The target is a DUF4952 domain-containing protein from Achromobacter.

Target sequence: MNLMSRLGSAVLLPWYLLVLAGTARAEALSPAQSPAQTPAQTPAQTPAQSLADWQAHGRAAGLARPDTPCQDFLQTLGKKPDYVQYLGCEQDDDSYIQPMDARYRVSGADAVAMEAYLGQAFGMPPLTFVCCGWSSGKPFFWKGGPDGVAYEIGMGVETPSYPRDQWHKIPSFDITVGVIRKSP

Starting binder sequence: MEELLKLFRFPGGFGIRRYKKLRKELKKLSPEEVERLVEFFEERKEENPAFYRYFMFAVFDYRKKRQ

Computed backbone of the complex, before any changes:
Amino acid sequence: MNLMSRLGSAVLLPWYLLVLAGTARAEALSPAQSPAQTPAQTPAQTPAQSLADWQAHGRAAGLARPDTPCQDFLQTLGKKPDYVQYLGCEQDDDSYIQPMDARYRVSGADAVAMEAYLGQAFGMPPLTFVCCGWSSGKPFFWKGGPDGVAYEIGMGVETPSYPRDQWHKIPSFDITVGVIRKSP
Amino acid sequence: MEELLKLFRFPGGFGIRRYKKLRKELKKLSPEEVERLVEFFEERKEENPAFYRYFMFAVFDYRKKRQ
């Protein structure tokens, strides 16, 4: 498994596998579940209904619970090194996928340690330098926590080419830890 | 188009801030322009897979809201 296989094996997200596997069976959502809600006037679900829908379908797909608060996900997971600075959590409830991400920063002096930590704690591959900066590259997902929620974890910085032993010359690296609560 | 190319070229993690910018840029476009962009970025998805993932989320959102 090449591009598809390195990500296909480590990424068990339904829509990504559907793209790679080529099976586009619309029946995964079933005709009975075709958009019964028209764009304008669908009543909001109650919290109990939202949780029941999540338990029935979303949990298996790695979606976060609908009542997930935007929060310091590394702290909540017990996987936050002392040197990483939490910058807050943002969410976009206007978007269909209802995403949330916690944002973090480490100094360049701590970036090698942070890269190693993300590799050890979550299995994130080492960063690579591509045009314009260091990046974790392809989307990386970790599902080892409660409820099997798929956390998308990334690390990177826009920078001139500095080798890893000169990362201390880069002021800071960015880290994001995100979830989605609905899937297309 | 200029802003979409800047987002495409960014090498770091693709978070909600860039996702929101992406959705805002698509809202300015006609359906025909969005579909041309879908073809353009599909040909280049291996150059920035994180961008492509969020680009396709934004396209899905665009298409859904026009129904």
């Amino acid at each position: 498994m090449n591009l598809m296989s390195r990500l296909g094996s480590a990424v068990l997200l339904p829509w990504y596998l559907l793209v790679l596997a080529g099976t586009a069976r619309a029946e995964a959502l079933s005709p009975a579940q075709s958009p019964a809600q028209t764009p304008a006037q669908t009543p909001a679900q109650t919290p109990a209904q939202s949780l029941a829908d999540w338990q029935a379908h979303g949990r298996a797909a790695g979606l976060a619970r609908p009542d997930t608060p935007c929060q310091d996900f590394l702290q909540t997971l017990g996987k936050k090194p002392d040197y990483v600075q939490y910058l807050g959590c943002e969410q976009d409830d206007d978007s269909y996928i209802q995403p949330m991400d916690a944002r973090y920063r480490v100094s360049g002096a701590d970036a090698v340690a942070m890269e190693a930590y993300l590799g050890q704690a979550f299995g994130m591959p080492p960063l690579t330098f591509v045009c314009c900066g260091w990046s974790s590259g392809k989307p990386f997902f970790w599902k080892g926590g409660p409820d099997g929620v798929a956390y998308e974890i990334g690390m990177g910085v826009e920078t001139p080419s500095y080798p890893r032993d000169q990362w201390h010359k880069i002021p800071s690296f960015d880290i994001t830890v995100g979830v989605i609560r609905k899937s297309p | 188009m200029e802003e979409l190319l800047k987002l495409f070229r960014f090498p770091g993690g693709f978070g909600i801030r860039r996702y929101k910018k992406l959705r805002k840029e698509l809202k300015k476009l006609s359906p025909e322009e969005v579909e041309r962009l879908v073809e353009f970025f599909e040909e280049r998805k291996e150059e920035n897979p994180a961008f492509y993932r969020y680009f396709m989320f934004a396209v899905f959102d665009y298409r859904k809201k026009r129904q």

All structures and binding outcomes here are computed predictions, with no laboratory measurements behind them.

## Variant 1: Position 16

Replacing the binder's Ile16 with valine, Ile16Val, is predicted to improve binding. Both side chains sit in helix 2 against target Glu90, Gln91, Pro99, Met100 and Asp101, and the backbone keeps its hydrogen bond to Asp101. The binder shifts, and its Lys20 gains a hydrogen bond to the backbone of target Gln91. Valine may fill the same site with less crowding, and it is carried forward.

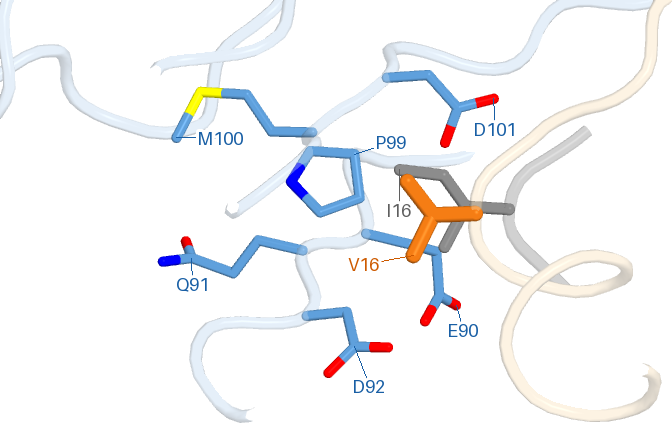
Ile16Val beside target Glu90, Pro99 and Asp101, with the old side chain gray, the new one orange and target residues blue. Each close-up shows one of several predicted models, with close polar atoms joined by dashes; some don't hold up in repeat predictions, and the text doesn't count them.

## Variant 2: Positions 13, 54, 56 and 60

With Gly13Pro, Tyr54Trp, Met56Gln and Phe60His, the binder scores above the best design so far. Gly13, in a loop, only grazes the target, whereas proline rests on target Gly154, Met155, Gly156, Asp174, Ile175 and Thr176. Its ring probably adds packing while stiffening the loop.

In helix 4, Trp54 trades tyrosine's hydrogen bond to target Glu152 for contact with target Pro99. His60 meets target Tyr96 and Pro184 as phenylalanine did, and position 56 stays out of steady contact. All four replacements are kept, though their contributions cannot be separated.

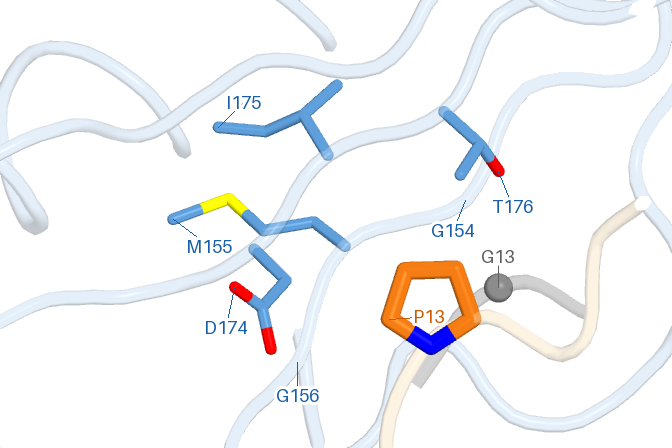
Gly13Pro with target Gly154 to Gly156 and Asp174 to Thr176.

## Variant 3: Positions 12, 65 and 67

Gly12Leu, Lys65Ala and Gln67Ala together are predicted to impair binding greatly. Leucine adds loop contact with target Val157, but Ala65 cannot make lysine's hydrogen bond to the backbone of target Asp94. Position 67 has no steady contact either way. Binder Lys20 also loses a salt bridge to target Glu90, so the lost polar contacts may contribute.

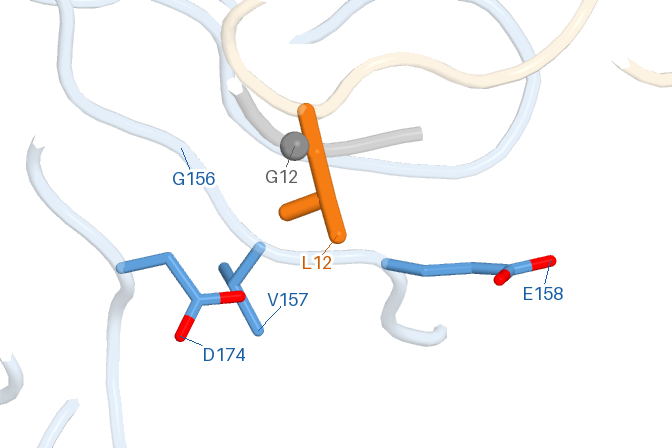
Gly12Leu near target Gly156, Val157 and Glu158.

## Variant 4: Positions 13, 16 and 19

The combination of Pro13Phe, Val16Leu and Tyr19Trp scores far below the best design so far. Phe13 loses target Ile175, Leu16 loses target Met100, and Trp19 reaches target Asp92 but gives up tyrosine's hydrogen bond to target Ser95. Binder Pro11 also loses its backbone hydrogen bond to target Ser135. Every new side chain is larger, which suggests that added bulk unseats the binder.

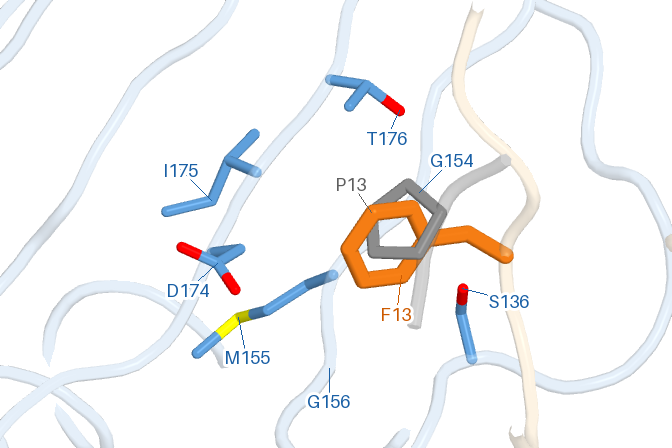
Pro13Phe with target Gly154 to Gly156 and Asp174 to Thr176.

## Variant 5: Position 12

On its own, Gly12Leu is predicted to impair binding. Leucine again lies against target Val157, but neighboring binder Pro13 slips off target Ile175. Glycine permits backbone angles that leucine disfavors, and the loop may need them. The drop is smaller than in variant 3, suggesting that the other replacements there added to the cost.

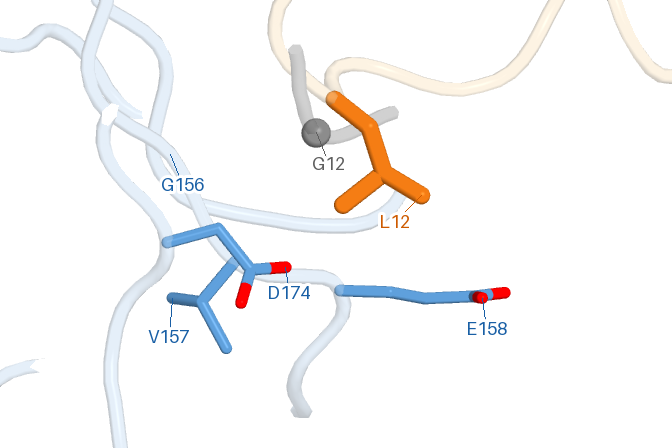
Gly12Leu alone, near target Val157, Glu158 and Asp174.

## Variant 6: Positions 10, 19 and 20

Phe10His, Tyr19Leu and Lys20His leave predicted binding about the same. Position 10 remains marginal. Leu19 gives up tyrosine's hydrogen bond to target Ser95 and its packing on Ile97 and Pro99. His20 exchanges lysine's bonds to target Glu90 and Gln91 for a hydrogen bond to Asp92. New contacts from binder Arg53 to target Glu152 and binder Asp61 to target Ser95 may offset the losses. The variant is not kept.

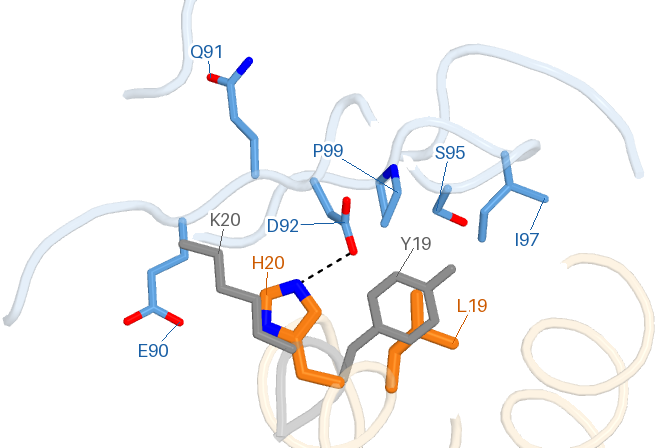
Tyr19Leu and Lys20His with target Glu90, Asp92, Ser95 and Pro99.

## Variant 7: Positions 9, 50 and 61

A variant with Arg9Met, Ala50Tyr and Asp61Asn scores below the best design so far. Met9 makes only glancing contact, and Asn61 retains the hydrogen bond to the backbone of target Tyr96. Tyr50 adds packing along target Gly137 to Pro139 and hydrogen bonds to Ser136 and the Lys138 backbone. However, binder Pro13 loses target Gly156, Asp174 and Ile175. Gains at one site may be pulling the binder off another.

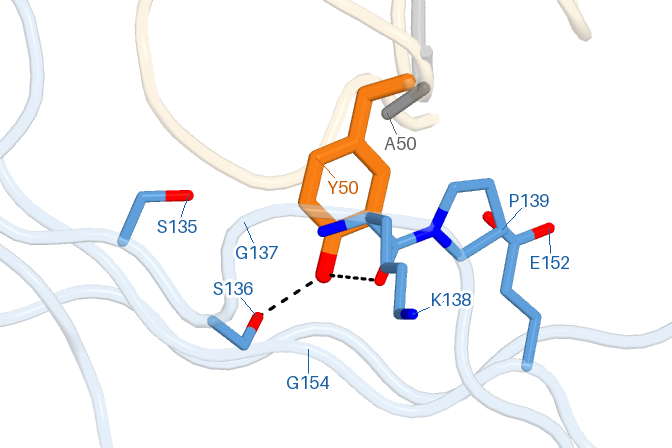
Ala50Tyr near target Ser136 to Pro139, with the old binder laid onto the new pose.

## Variant 8: Positions 23, 45, 54 and 64

Arg23Met, Lys45Ile, Trp54Gln and Lys64Ile are jointly predicted to impair binding. Uncharged Met23 loses the salt bridge to target Asp92, and Gln54 lacks the broad ring that rested on target Pro99. Ile64 still meets target Tyr96, while position 45 has no steady contact. Binder Tyr19 also loses its hold, so the changes at 23 and 54 plausibly loosen this whole region.

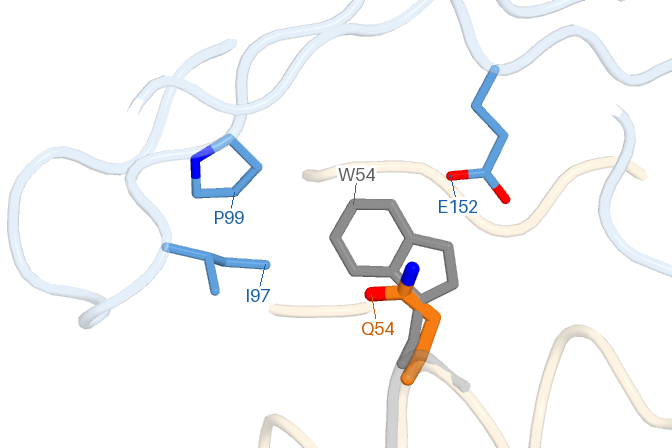
Trp54Gln with target Ile97, Pro99 and Glu152.

## Variant 9: Position 50

Predicted binding is essentially unchanged by Ala50Ser. Like alanine, serine only brushes target Gly137 and Pro139, and although it approaches target Glu152, its hydroxyl forms no hydrogen bond with the target. Either small residue seems acceptable, and alanine stays.

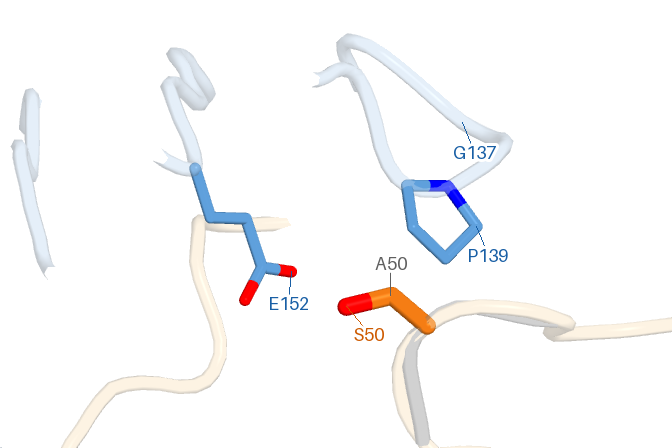
Ala50Ser near target Gly137, Pro139 and Glu152.

## Variant 10: Positions 15, 42 and 49

With Gly15Lys, Glu42Lys and Pro49Phe, the design scores below the best so far. Lys15 makes a salt bridge to target Asp174 but brings its positive charge close to target Arg103, and binder Pro13 again loses target Ile175. Phe49 keeps contact with target Lys138 but not Trp15, and Lys42 has no steady partner. Repulsion or a disturbed loop may outweigh the new bridge.

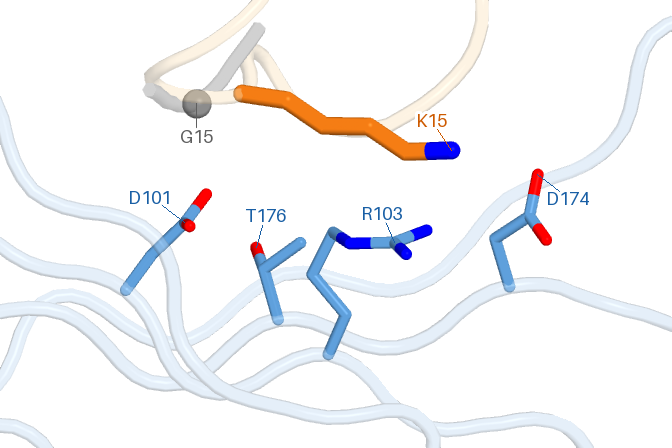
Gly15Lys with target Asp101, Arg103, Asp174 and Thr176.

## Variant 11: Positions 11, 17, 19 and 23

A large predicted impairment follows Pro11Tyr, Arg17Ala, Tyr19Trp and Arg23Lys. Tyr11 preserves the backbone hydrogen bond to target Ser135 but leaves Cys132, Gly133 and Glu158 for Val130. Ala17 forfeits the salt bridge to target Glu90, and Trp19 again lacks the bond to target Ser95. Lys23 still pairs with target Asp92 but no longer touches Ser95. Any of these losses could contribute.

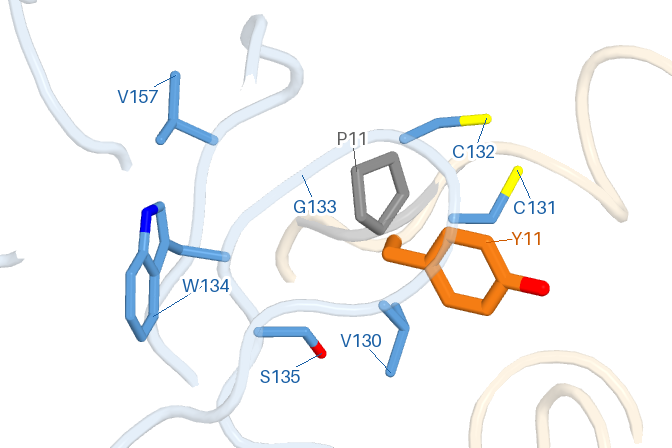
Pro11Tyr beside target Val130 to Ser135.

## Variant 12: Positions 19, 27 and 64

Tyr19Leu, Lys27Ala and Lys64Leu together are predicted to improve binding. Leu19 has little target contact, Ala27 has no steady contact, and Leu64 takes lysine's place against target Tyr96, offering a nonpolar partner to the aromatic ring.

As the binder shifts, its Arg23 gains a hydrogen bond to the backbone of target Asp94 and its Arg53 packs against target Glu152, while its Lys20 and Lys65 lose polar bonds. The contacts do not settle which replacement helps, and Tyr19Leu also appeared in the neutral variant 6. All three are carried forward.

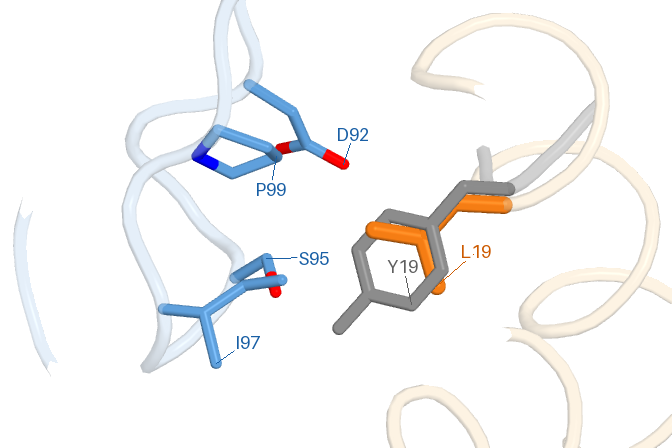
Tyr19Leu with target Asp92, Ser95, Ile97 and Pro99.

## Variant 13: Position 61

The single replacement Asp61Arg scores far below the best design so far. Aspartate hydrogen-bonds to target Ser95 and the backbone of Tyr96. Arginine loses both and bonds to the target's Asp94 backbone, which binder Arg23 releases. The site appears to suit a short hydrogen-bond acceptor much better than a long, positively charged donor.

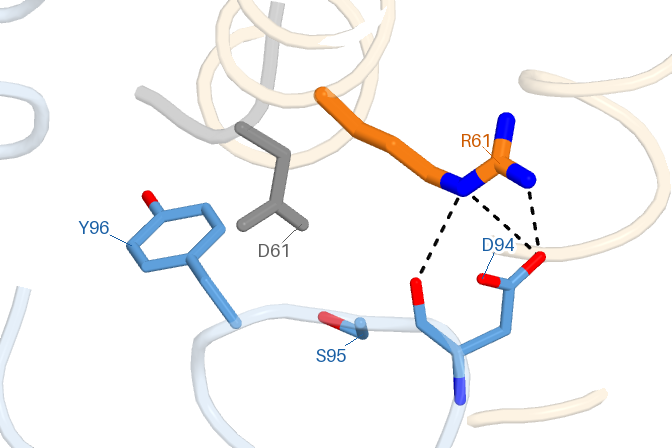
Asp61Arg beside target Asp94, Ser95 and Tyr96.

## Variant 14: Positions 17, 20 and 61

Arg17Ala, Lys20Ile and Asp61Glu are predicted to impair binding severely. Glu61 preserves both of aspartate's hydrogen bonds, but Ala17 again loses the salt bridge to target Glu90, and Ile20 moves from target Asp92 to Glu90 and Pro99. Binder Pro11 also loses its backbone bond to target Ser135. Removing positive charges beside an acidic strand is a plausible cause, though untested in isolation.

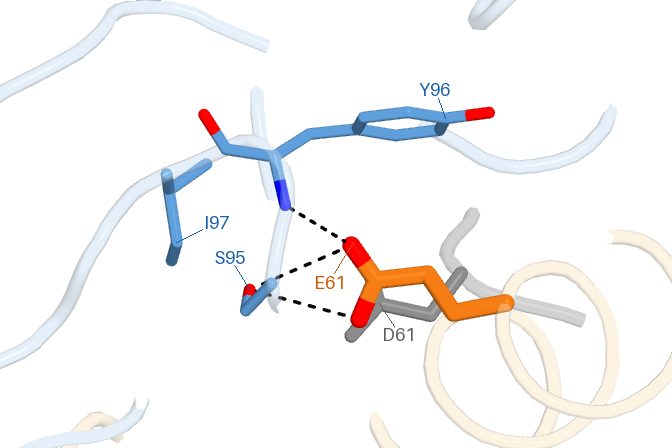
Asp61Glu with target Ser95, Tyr96 and Ile97.

## Variant 15: Positions 13, 43, 49 and 54

Combining Pro13Gly, Glu43Lys, Pro49Glu and Trp54Tyr puts the design far below the best so far. Gly13 gives up proline's broad contact and only grazes target Thr176. Tyr54 hydrogen-bonds to target Glu152, as tryptophan does in the best design so far, but misses target Pro99. Glu49 stays against target Lys138, and Lys43 has no steady contact. Reversing part of variant 2 thus supports a role for Pro13, Trp54 or both.

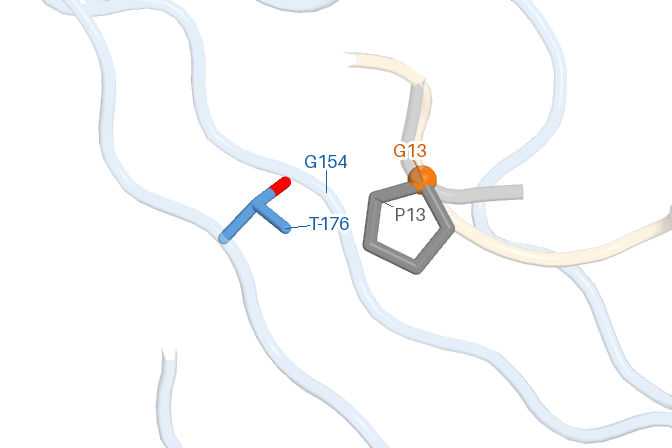
Pro13Gly near target Gly154 and Thr176, with the old binder laid onto the new pose.

## Variant 16: Positions 9, 20, 23 and 61

Arg9Val, Lys20Asn, Arg23Asn and Asp61His are predicted to impair binding markedly. Val9 still lies against target Cys131 and Cys132, but Asn20 scarcely reaches target Asp92. Asn23 loses the salt bridge to that residue and the bond to the Asp94 backbone, while His61 loses the bonds to target Ser95 and Tyr96. Stripping so much from one target segment probably explains the drop.

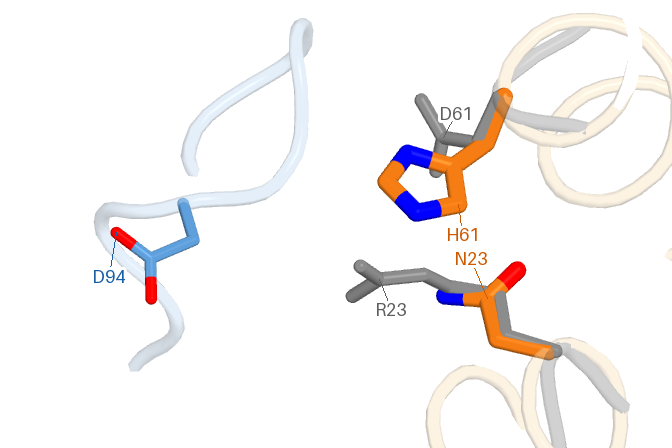
Asp61His and Arg23Asn near target Asp94, with the old binder laid onto the new pose.

## What this target wants from a binder

The best design overall is variant 12, which scores far above the start and has a confidently predicted interface. It carries Gly13Pro, Ile16Val, Tyr19Leu, Lys27Ala, Tyr54Trp, Met56Gln, Phe60His and Lys64Leu.

Final binder sequence: MEELLKLFRFPGPFGVRRLKKLRKELAKLSPEEVERLVEFFEERKEENPAFYRWFQFAVHDYRLKRQ

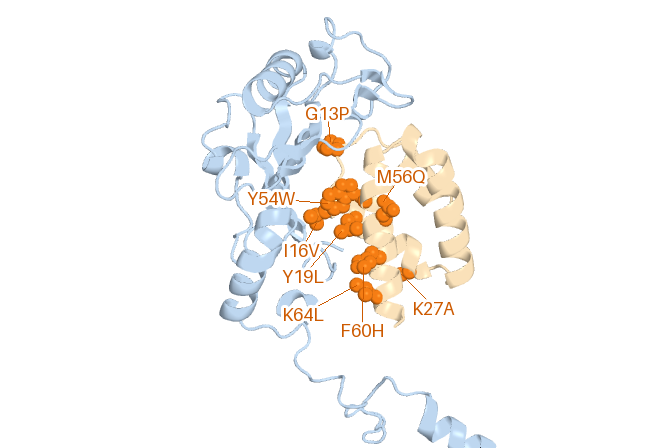
The final complex, with the target pale blue, the binder pale orange and side chains that differ from the start as orange spheres.

The predictions favor a compact binder loop, with Pro11 bonded through its backbone to target Ser135, glycine at 12, and Pro13 lying across the target strands around Met155 and Ile175. In helix 2 they favor a small branched valine at 16 and long, positive side chains at 17 and 23, paired with target Glu90 and Asp92.

In helix 4, the favored design places a short acceptor, Asp61, against target Ser95 and the Tyr96 backbone, and Trp54 between target Pro99 and Glu152. Binder Arg53 pairs with target Glu152, while binder Phe57, His60 and Leu64 cover target Tyr96, Ile97 and Pro184. Positions 53 and 57 were never varied, and only positions 12, 16, 50 and 61 were tested alone.

The predictions disfavor leucine at 12 and arginine at 61 and, less certainly, added bulk in the loop or at 16 and 19, or loss of charge at 17 and 23. A new contact appears to be of little use if it unseats those already in place.